The target is a bacterial putative oxidoreductase: MEKMDSNTILITGGANGIGLVLAERFITAGNKVIICGRREDKLAEAKKKIPELHTYKFDVSKEEDRIALYEQVTHEHPDVNVLLNNAGVQRYLQLDEKEPWKNTESEIATNLDAPIHLAMLFTQHFLGREYAAIMNVTSGLSHVPLVVVPVYNATKAGLHSFTLSLRKQLEKHNIEVIEISPPHTNTDLGAPGANTAGVPVEEFADAVMKGLMEGQQEVTYGWSQLTAQASRAERDEIFKQLNADY

The starting nanobody, numbered sequentially along its chain, is: QVQLQESGGGLVQTGGSLRLSCKASGRSFNSKAMAWSRQAPGKQREFVASIEFLPGSTYYSGSVKGRFTVSRDNAKETVYLQMNDLKPEDSAVYYCAAAHLGELDEDGNYREYWGRGTQVTVSS

Backbone model:
């Protein structure tokens, strides 16, 4: 990331998890941070923890909300120059069982439609700026799928592919395009009764900030680094190991 | 059903060492992320260490980094915690946790399974 401070950064899904920890890291680095999410209570909790946050309630799975988010953020914060597409959902799905299509449609809308649509909208706002960036949060499951979350895998693989095209098309406009690929992270680290297995979210956030400082275009860590760098034959073997309980 | 059984706790002098084990039973263990946590009387449960399924990367809380080592033996379906240079503040019940990668809770986090714990007491 050529410019680590004095940005105005919009983070989707920034009220908890990886998004919130990155919001804190970016504020500490000297940036203005705007977050959006669909749950008012989570936004209020985030604002209480980090009073500097600017918060908006929008559901990025909805096209009208994406348009309204773009219009309101660019109006109230015309200096916004960084978009971080972090909002995501992951659903267990047995493909041989009946499931309402609407649940799958909603997962695709959040994980794939939203980052694509917001990238298209915010690109127009970023054209001609001295510096701008678009960051897309993907997953190691883009490269080696966990079979019990098949739609999530598909959306993250699709977003990875889209990010490569976006980077190439926007490089002539001085718009930096960065992929952030998390491993299995545990967002409740250190809390009573919290999830403790996986990579501590603070470890991953620190790795992201370091990777951005070093100018990396694709930030990976642990499992996501393994799968991103693996050969085709290695990915086939990792797939067997990952899905051995299925 | 996944069941976790911790062992290896006990009484040890300051500066001493213990090795905890956590054996999983009932199902294949190879696809699970594993962790250790601890709870001292009157304190909240805290993270100690974790180990990824692959590539087997390890993570530690600041209070134990450099003194504790987590490892796993997938053939034995067991995770270990080697605790060196023990201090009185390490006294706690130590819990083993496993996350099944195919099970999510209502908030989209991996559902965790917990052992019953093993007591570690470090005397001055």
């Amino acid at each position: 990331m050529e410019k680590m401070d004095s940005n105005t950064i919009l983070i989707t899904g920034g009220a908890n998890g990886i998004g919130l920890v990155l919001a804190e890291r970016f504020i500490t680095a000297g940036n203005k941070v705007i977050i959006c999410g669909r749950r008012e209570d989570k936004l209020a909790e985030a604002k209480k923890k980090i009073p500097e946050l600017h918060t908006y309630k929008f559901d990025v799975s909805k096209e009208e909300d994406r348009i309204a988010l773009y219009e309101q953020v660019t109006h109230e914060h015309p200096d916004v120059n960084v978009l971080l597409n972090n909002a995501g959902v992951q659903r267990y799905l047995q493909l041989d069982e009946k499931e309402p299509w609407k649940n799958t449609e909603s997962e695709i809308a959040t994980n794939l439609d939203a980052p694509i649509h917001l990238a298209m909208l915010f690109t127009q706002h970023f054209l001609g700026r001295e510096y701008a960036a678009i960051m897309n949060v993907t997953s190691g499951l883009s490269h080696v799928p966990l079979v019990v979350v098949p739609v999530y895998n598909a959306t993250k693989a699709g977003l990875h592919s889209f990010t490569l095209s976006l980077r190439k098309q926007l490089e002539k406009h001085n718009i930096e395009v960065i992929e952030i690929s998390p491993p299995h992270t545990n967002t409740d680290l250190g809390a009573p009764g919290a999830n403790t297995a996986g990579v501590p979210v603070e470890e991953f956030a620190d790795a992201v900030m370091k990777g951005l400082m070093e100018g990396q275009q694709e930030v990976t860590y642990g499992w996501s680094q393994l799968t991103a760098q693996a050969s085709r034959a290695e990915r086939d073997e990792i797939f067997k190991q990952l899905n051995a309980d299925y | 059903q996944v069941q976790l059984q911790e062992s290896g706790g006990g009484l040890v002098q300051t500066g001493g060492s213990l090795r905890l084990s956590c054996k999983a039973s009932g199902r294949s263990f190879n696809s699970k992320a594993m962790a250790w946590s601890r709870q001292a009387p009157g304190k909240q449960r805290e993270f100690v260490a974790s180990i990824e399924f692959l590539p087997g990367s390890t993570y530690y809380s600041g209070s134990v980094k450099g003194r504790f080592t987590v490892s796993r033996d997938n053939a034995k379906e067991t995770v270990y915690l080697q605790m060196n240079d023990l201090k009185p503040e390490d006294s706690a019940v130590y819990y083993c946790a496993a996350a099944h990668l195919g099970e999510l809770d209502e908030d989209g986090n991996y559902r965790e399974y917990w052992g019953r714990g093993t007591q570690v007491t470090v005397s001055s």

The structures and binding effects described here are a model's predictions, plausible perhaps, but not measured.

The first variant is E52W+L101W+E112F. In the starting design, E52 in CDR2 rests on target V199 and hydrogen-bonds to the backbone of W223. In CDR3, L101 lies against target L146 and H184, while E112 contacts target N195 and bonds to the backbone of T196 and A197. The variant is predicted to bind more weakly, so the start remains the working design. No reliable pose emerges. Trading both glutamates for aromatic rings probably sacrifices their hydrogen bonds, though no single change can be blamed.

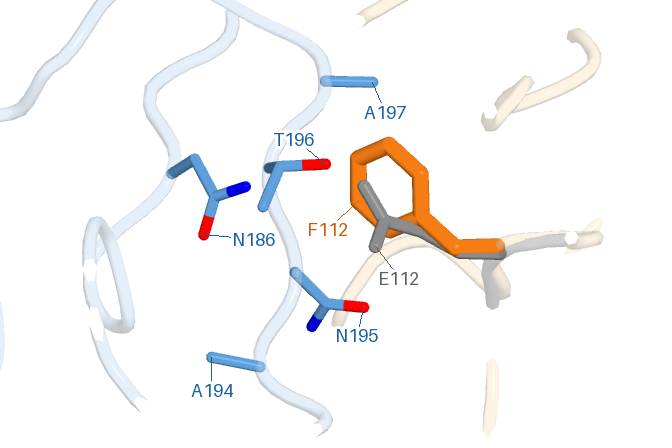
E112F near target N195, T196 and A197, overlaid on the earlier design's pose, with the old side chain gray, the new one orange and target residues blue. Here and below, any dashes link polar atoms that lie close in one sampled model; a bond that most other predictions lack is treated as absent in the text.

E52S alone shortens the glutamate that reaches target V199 and the W223 backbone. Predicted binding is weaker, and the change is dropped. The model cannot place this variant with confidence, but serine, although able to hydrogen-bond, is presumably too short to span the same gap.

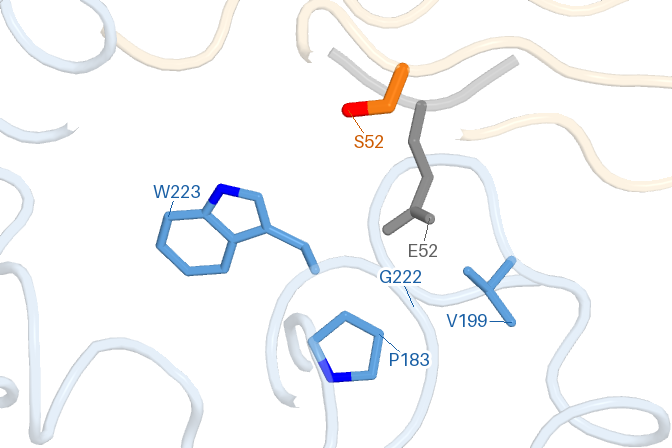
E52S with target P183, V199, G222 and W223.

In CDR1, S28F replaces a serine that hydrogen-bonds to target D245. This variant is also predicted to bind more weakly and is set aside. Its placement is uncertain, so I can only suggest that a bulky, nonpolar ring makes a poor neighbour for the aspartate.

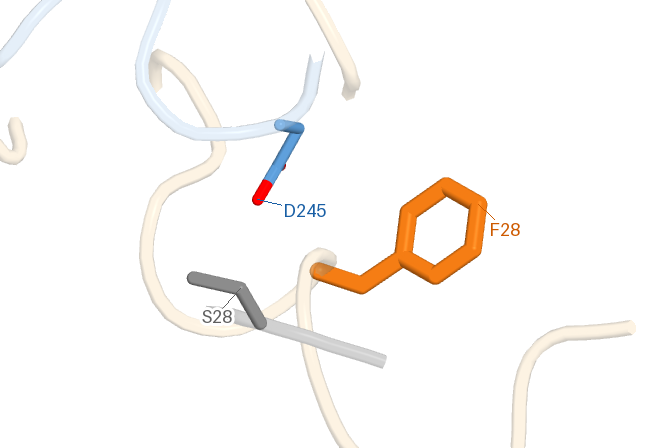
S28F beside target D245, overlaid on the earlier design's pose.

S28N+F53P+G102A alters all three loops. S28 bonds to target D245, F53 leans on target Q241 and L242, and G102 only grazes target Y92, L146 and V148. The combination is predicted to bind more tightly and becomes the working design.

Binder N28 and F29 now bond to target D245 through their backbones, and binder N30 bonds to the backbone of Q241. P53 has no stable partner, but neighbouring L54 picks up target L242, while P55 leaves target G222. A102 lightly brushes target Q90, L146, V148 and V149. Proline and alanine both restrict backbone motion, so better-defined loops may be the reason, although this variant cannot separate the three changes.

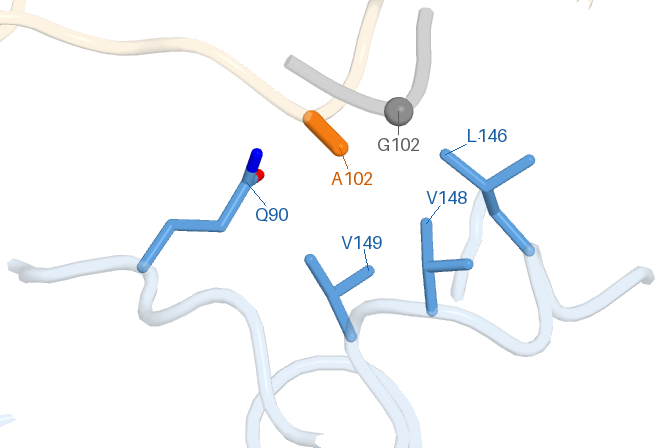
G102A among target Q90, L146, V148 and V149.

E52M revisits the glutamate, which now lies against target V199 and W223 and still bonds to the W223 backbone. The model predicts much weaker binding, so E52 stays. There is no dependable pose to inspect. Methionine has comparable reach but no carboxylate, which, taken with the serine result, suggests that this position needs both length and a good hydrogen-bond acceptor.

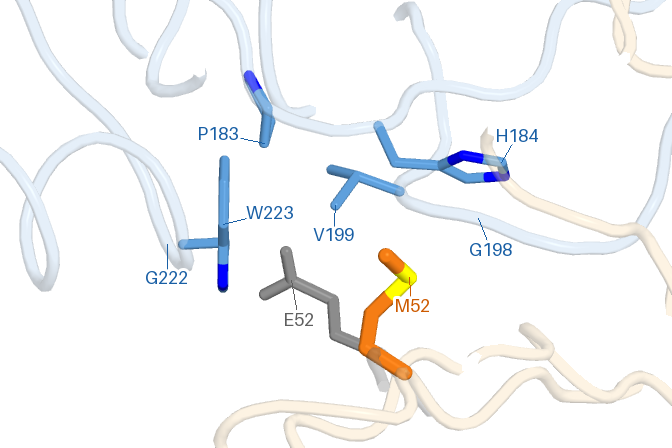
E52M with target H184, V199, G222 and W223.

At the base of CDR3, A98L enlarges an alanine that only just reaches target A197. It is predicted to bind more weakly and is not kept. Leucine makes the same marginal contact, while elsewhere binder R45 meets target G193 and binder L54 meets W223. These contacts do not explain the loss.

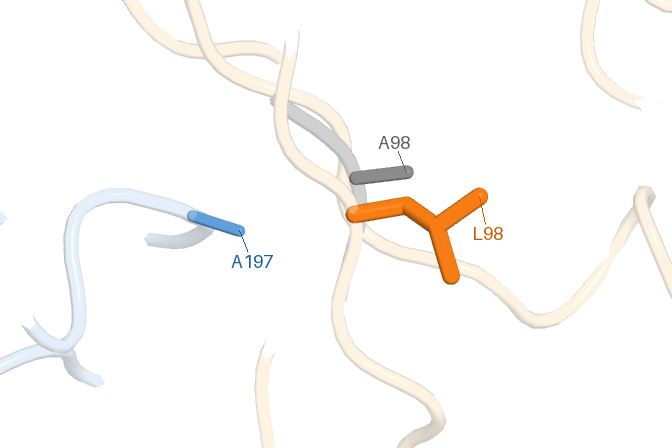
A98L next to target A197.

Next comes L101W by itself. The leucine sits against target L146 and H184, and its backbone bonds to target Q90. Predicted binding is essentially unchanged, and the working design keeps leucine. Tryptophan preserves those contacts and extends to target L141 and W223. Binder S31 and A102 gain contacts with target L242 and Y92, respectively, but N28 loses its bond to target D245. The site apparently has room for a larger hydrophobic group without rewarding it.

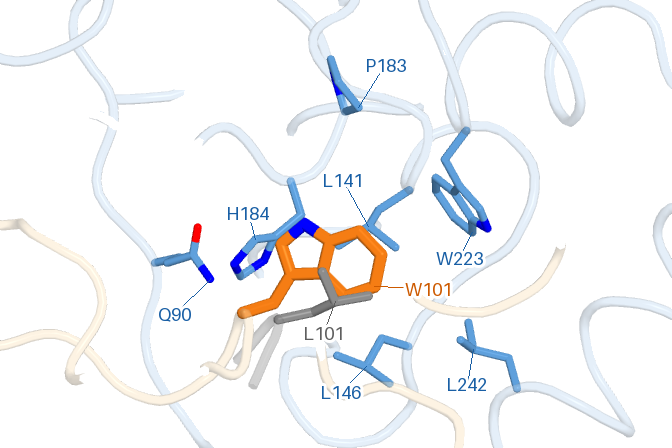
L101W among target Q90, L141, L146, H184 and W223.

A33I puts a larger, branched side chain in CDR1, where alanine rests on target H184 and A197. This variant is predicted to bind much more tightly and is carried forward. Isoleucine keeps both partners and adds target G198. Elsewhere, binder E52 gains a bond to the backbone of target H184, and binder S31 and S37 meet target L242 and T196. Binder L54, P55 and Y59 give up contacts with target L242, W223 and E203, respectively. The extra carbons likely fill space that alanine left against the target's loop, where a glycine allows close approach.

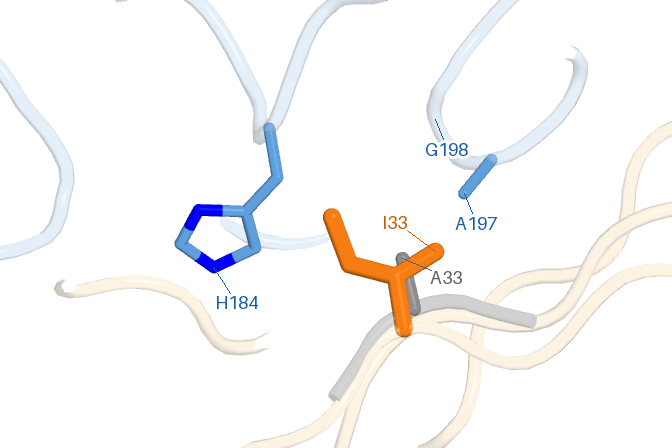
A33I against target H184, A197 and G198.

S50T adds a methyl group to the CDR2 serine that hydrogen-bonds to the backbone of target G198. Tighter binding is predicted, and T50 joins the working design. The bond persists and no new contact appears, so the reason is not evident. Threonine's branching may simply hold the hydroxyl more steadily.

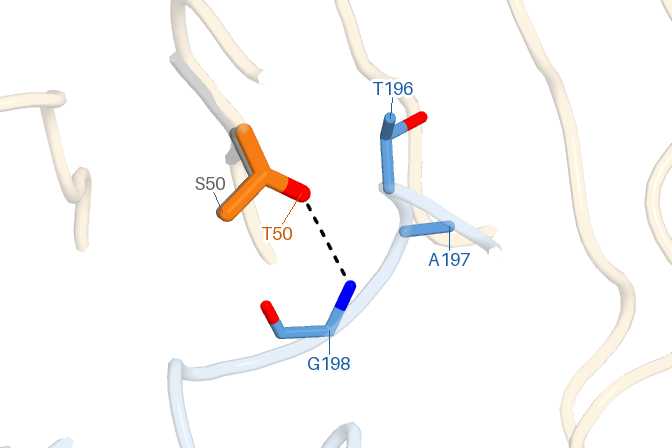
S50T beside target T196, A197 and G198.

L101V trims the leucine that contacts target L146 and H184 and bonds through its backbone to Q90. It is predicted to bind far more weakly, so leucine remains. Valine keeps the backbone bond but loses both packing partners. CDR1 contacts shift too: N30 leaves target Q241 and takes over from N28 at D245, and I33 loses target G198. Binder E52 gains a hydrogen bond to target H184. Since tryptophan is tolerated here, the likely requirement is enough reach to cover L146 and H184.

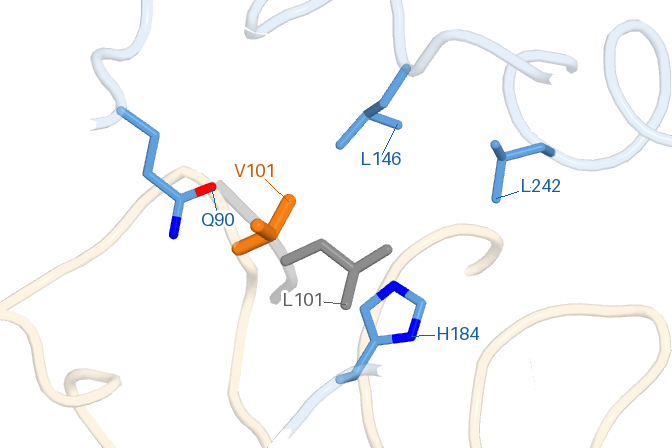
L101V with target Q90, L146, H184 and L242.

N28S restores the original serine at a position whose backbone bonds to target D245. The variant is predicted to bind about as tightly as the working design, which retains N28. Serine makes the same backbone bond. Either small polar residue seems adequate, unlike phenylalanine, so S28N probably contributed little to the earlier triple change.

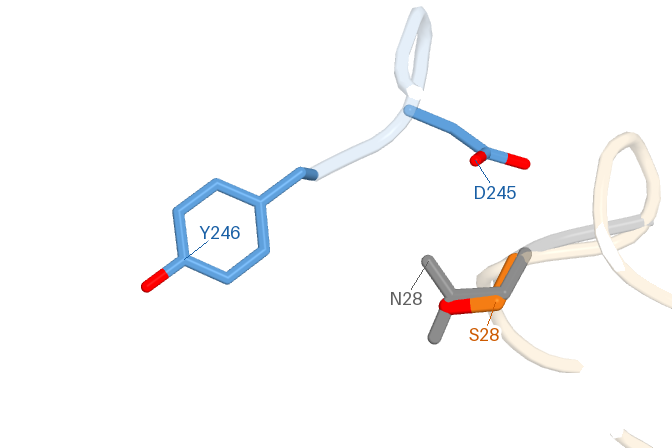
N28S near target D245 and Y246.

In CDR2, S57D introduces a charge where serine sits against target G222. Predicted binding is much weaker, and the change is discarded. Aspartate only skims target G222 and W223. Binder E52 loses its packing against target H184 and W223, and P53 loses a contact it had acquired with target L242, although L54 gains target Q241. A carboxylate may be costly to bury here without a positive partner, unsettling the rest of the loop.

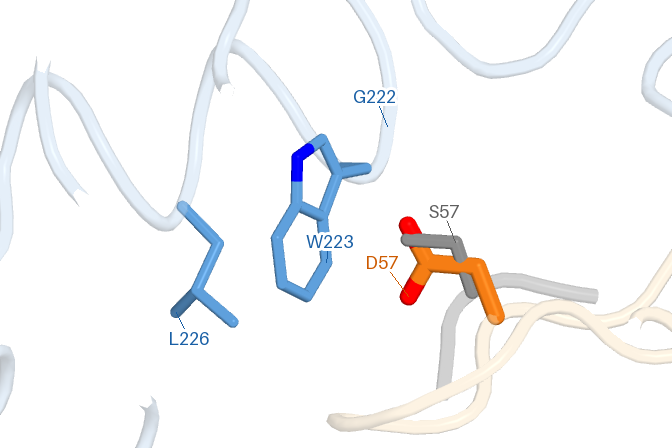
S57D beside target G222, W223 and L226.

P53G+A102G+Y110P alters the backbone's freedom in CDR2 and CDR3. P53 touches target L242, and A102 lightly contacts target Q90, Y92, L146, V148 and V149. Y110 lies against target H184 and bonds through its backbone to N195. The variant is predicted to bind much more weakly and is not adopted. The model settles on no clear pose. The glycines could loosen the loops, while proline removes both an aromatic ring and a backbone NH, but their effects are entangled.

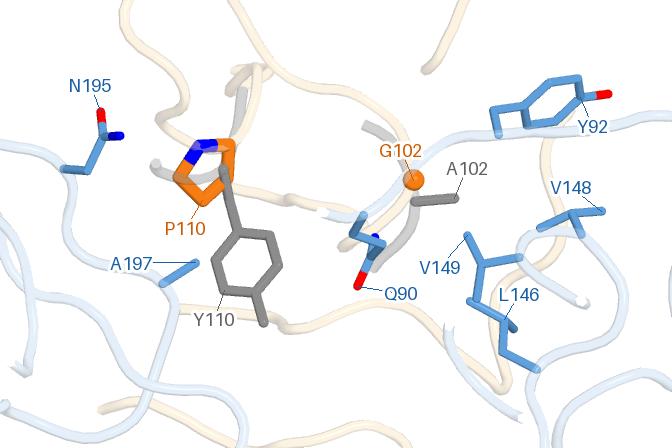
A102G and Y110P overlaid on the earlier design's pose, with target Q90, Y92, L146, V148, V149 and N195.

A102G alone removes the methyl group from the residue that brushes target Q90, Y92, L146, V148 and V149. Here too the prediction is for much weaker binding, and alanine stays. Glycine still grazes all but V148, while binder P53 loses target L242 and L54 gains target Q241. So large an effect from such light contacts suggests that alanine helps shape CDR3. It also supports a role for G102A in the earlier gain.

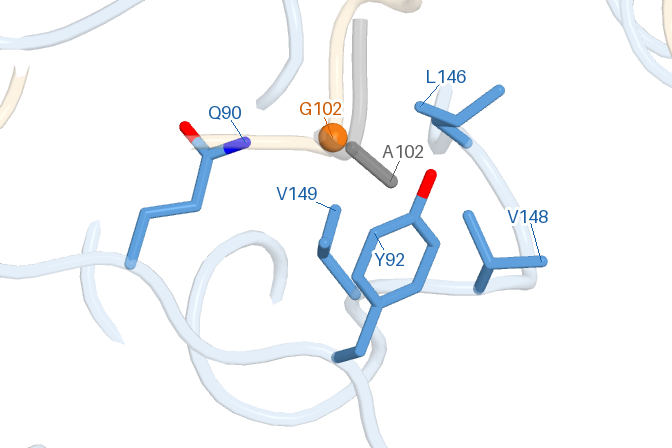
A102G among target Q90, Y92, L146, V148 and V149.

The best design carries S28N+A33I+S50T+F53P+G102A. It has a confidently modelled interface and is predicted to bind much more tightly than the start. Its sequence is: QVQLQESGGGLVQTGGSLRLSCKASGRNFNSKIMAWSRQAPGKQREFVATIEPLPGSTYYSGSVKGRFTVSRDNAKETVYLQMNDLKPEDSAVYYCAAAHLAELDEDGNYREYWGRGTQVTVSS

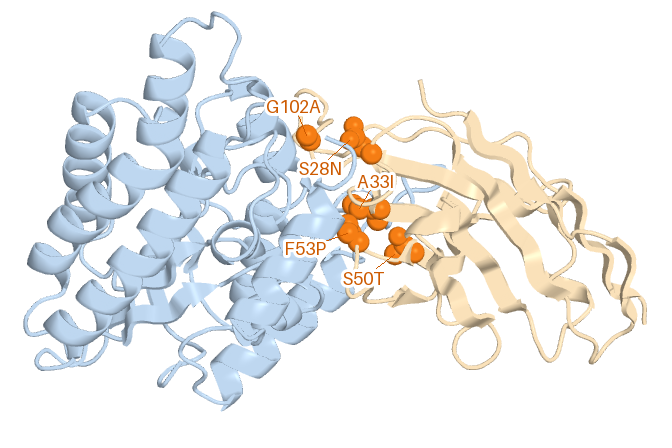
The final complex, with the target pale blue, the binder pale orange and side chains that differ from the start shown as orange spheres.

The predictions favor a binder that fits closely around target H184 and the loop from N195 to P200 while satisfying exposed backbone groups. That means a branched hydrophobic residue such as isoleucine at binder position 33, threonine at 50 to bond with target G198, and glutamate at 52 to reach the backbone of target H184 and W223. In CDR3, position 101 needs a hydrophobic side chain with at least leucine's reach, and 102 does much better as alanine than as glycine. Binder Y110 and E112 also engage the target loop and seem worth keeping, though they, like position 53, were changed only in combinations. At binder position 28, serine and asparagine both serve.

The predictions disfavor shortening position 101, replacing the carboxylate at 52, placing aspartate at 57, and adding bulk as phenylalanine at 28 or leucine at 98. Extra size appears to pay where it improves the fit against the target's central loop, while additional contacts alone do not ensure tighter predicted binding.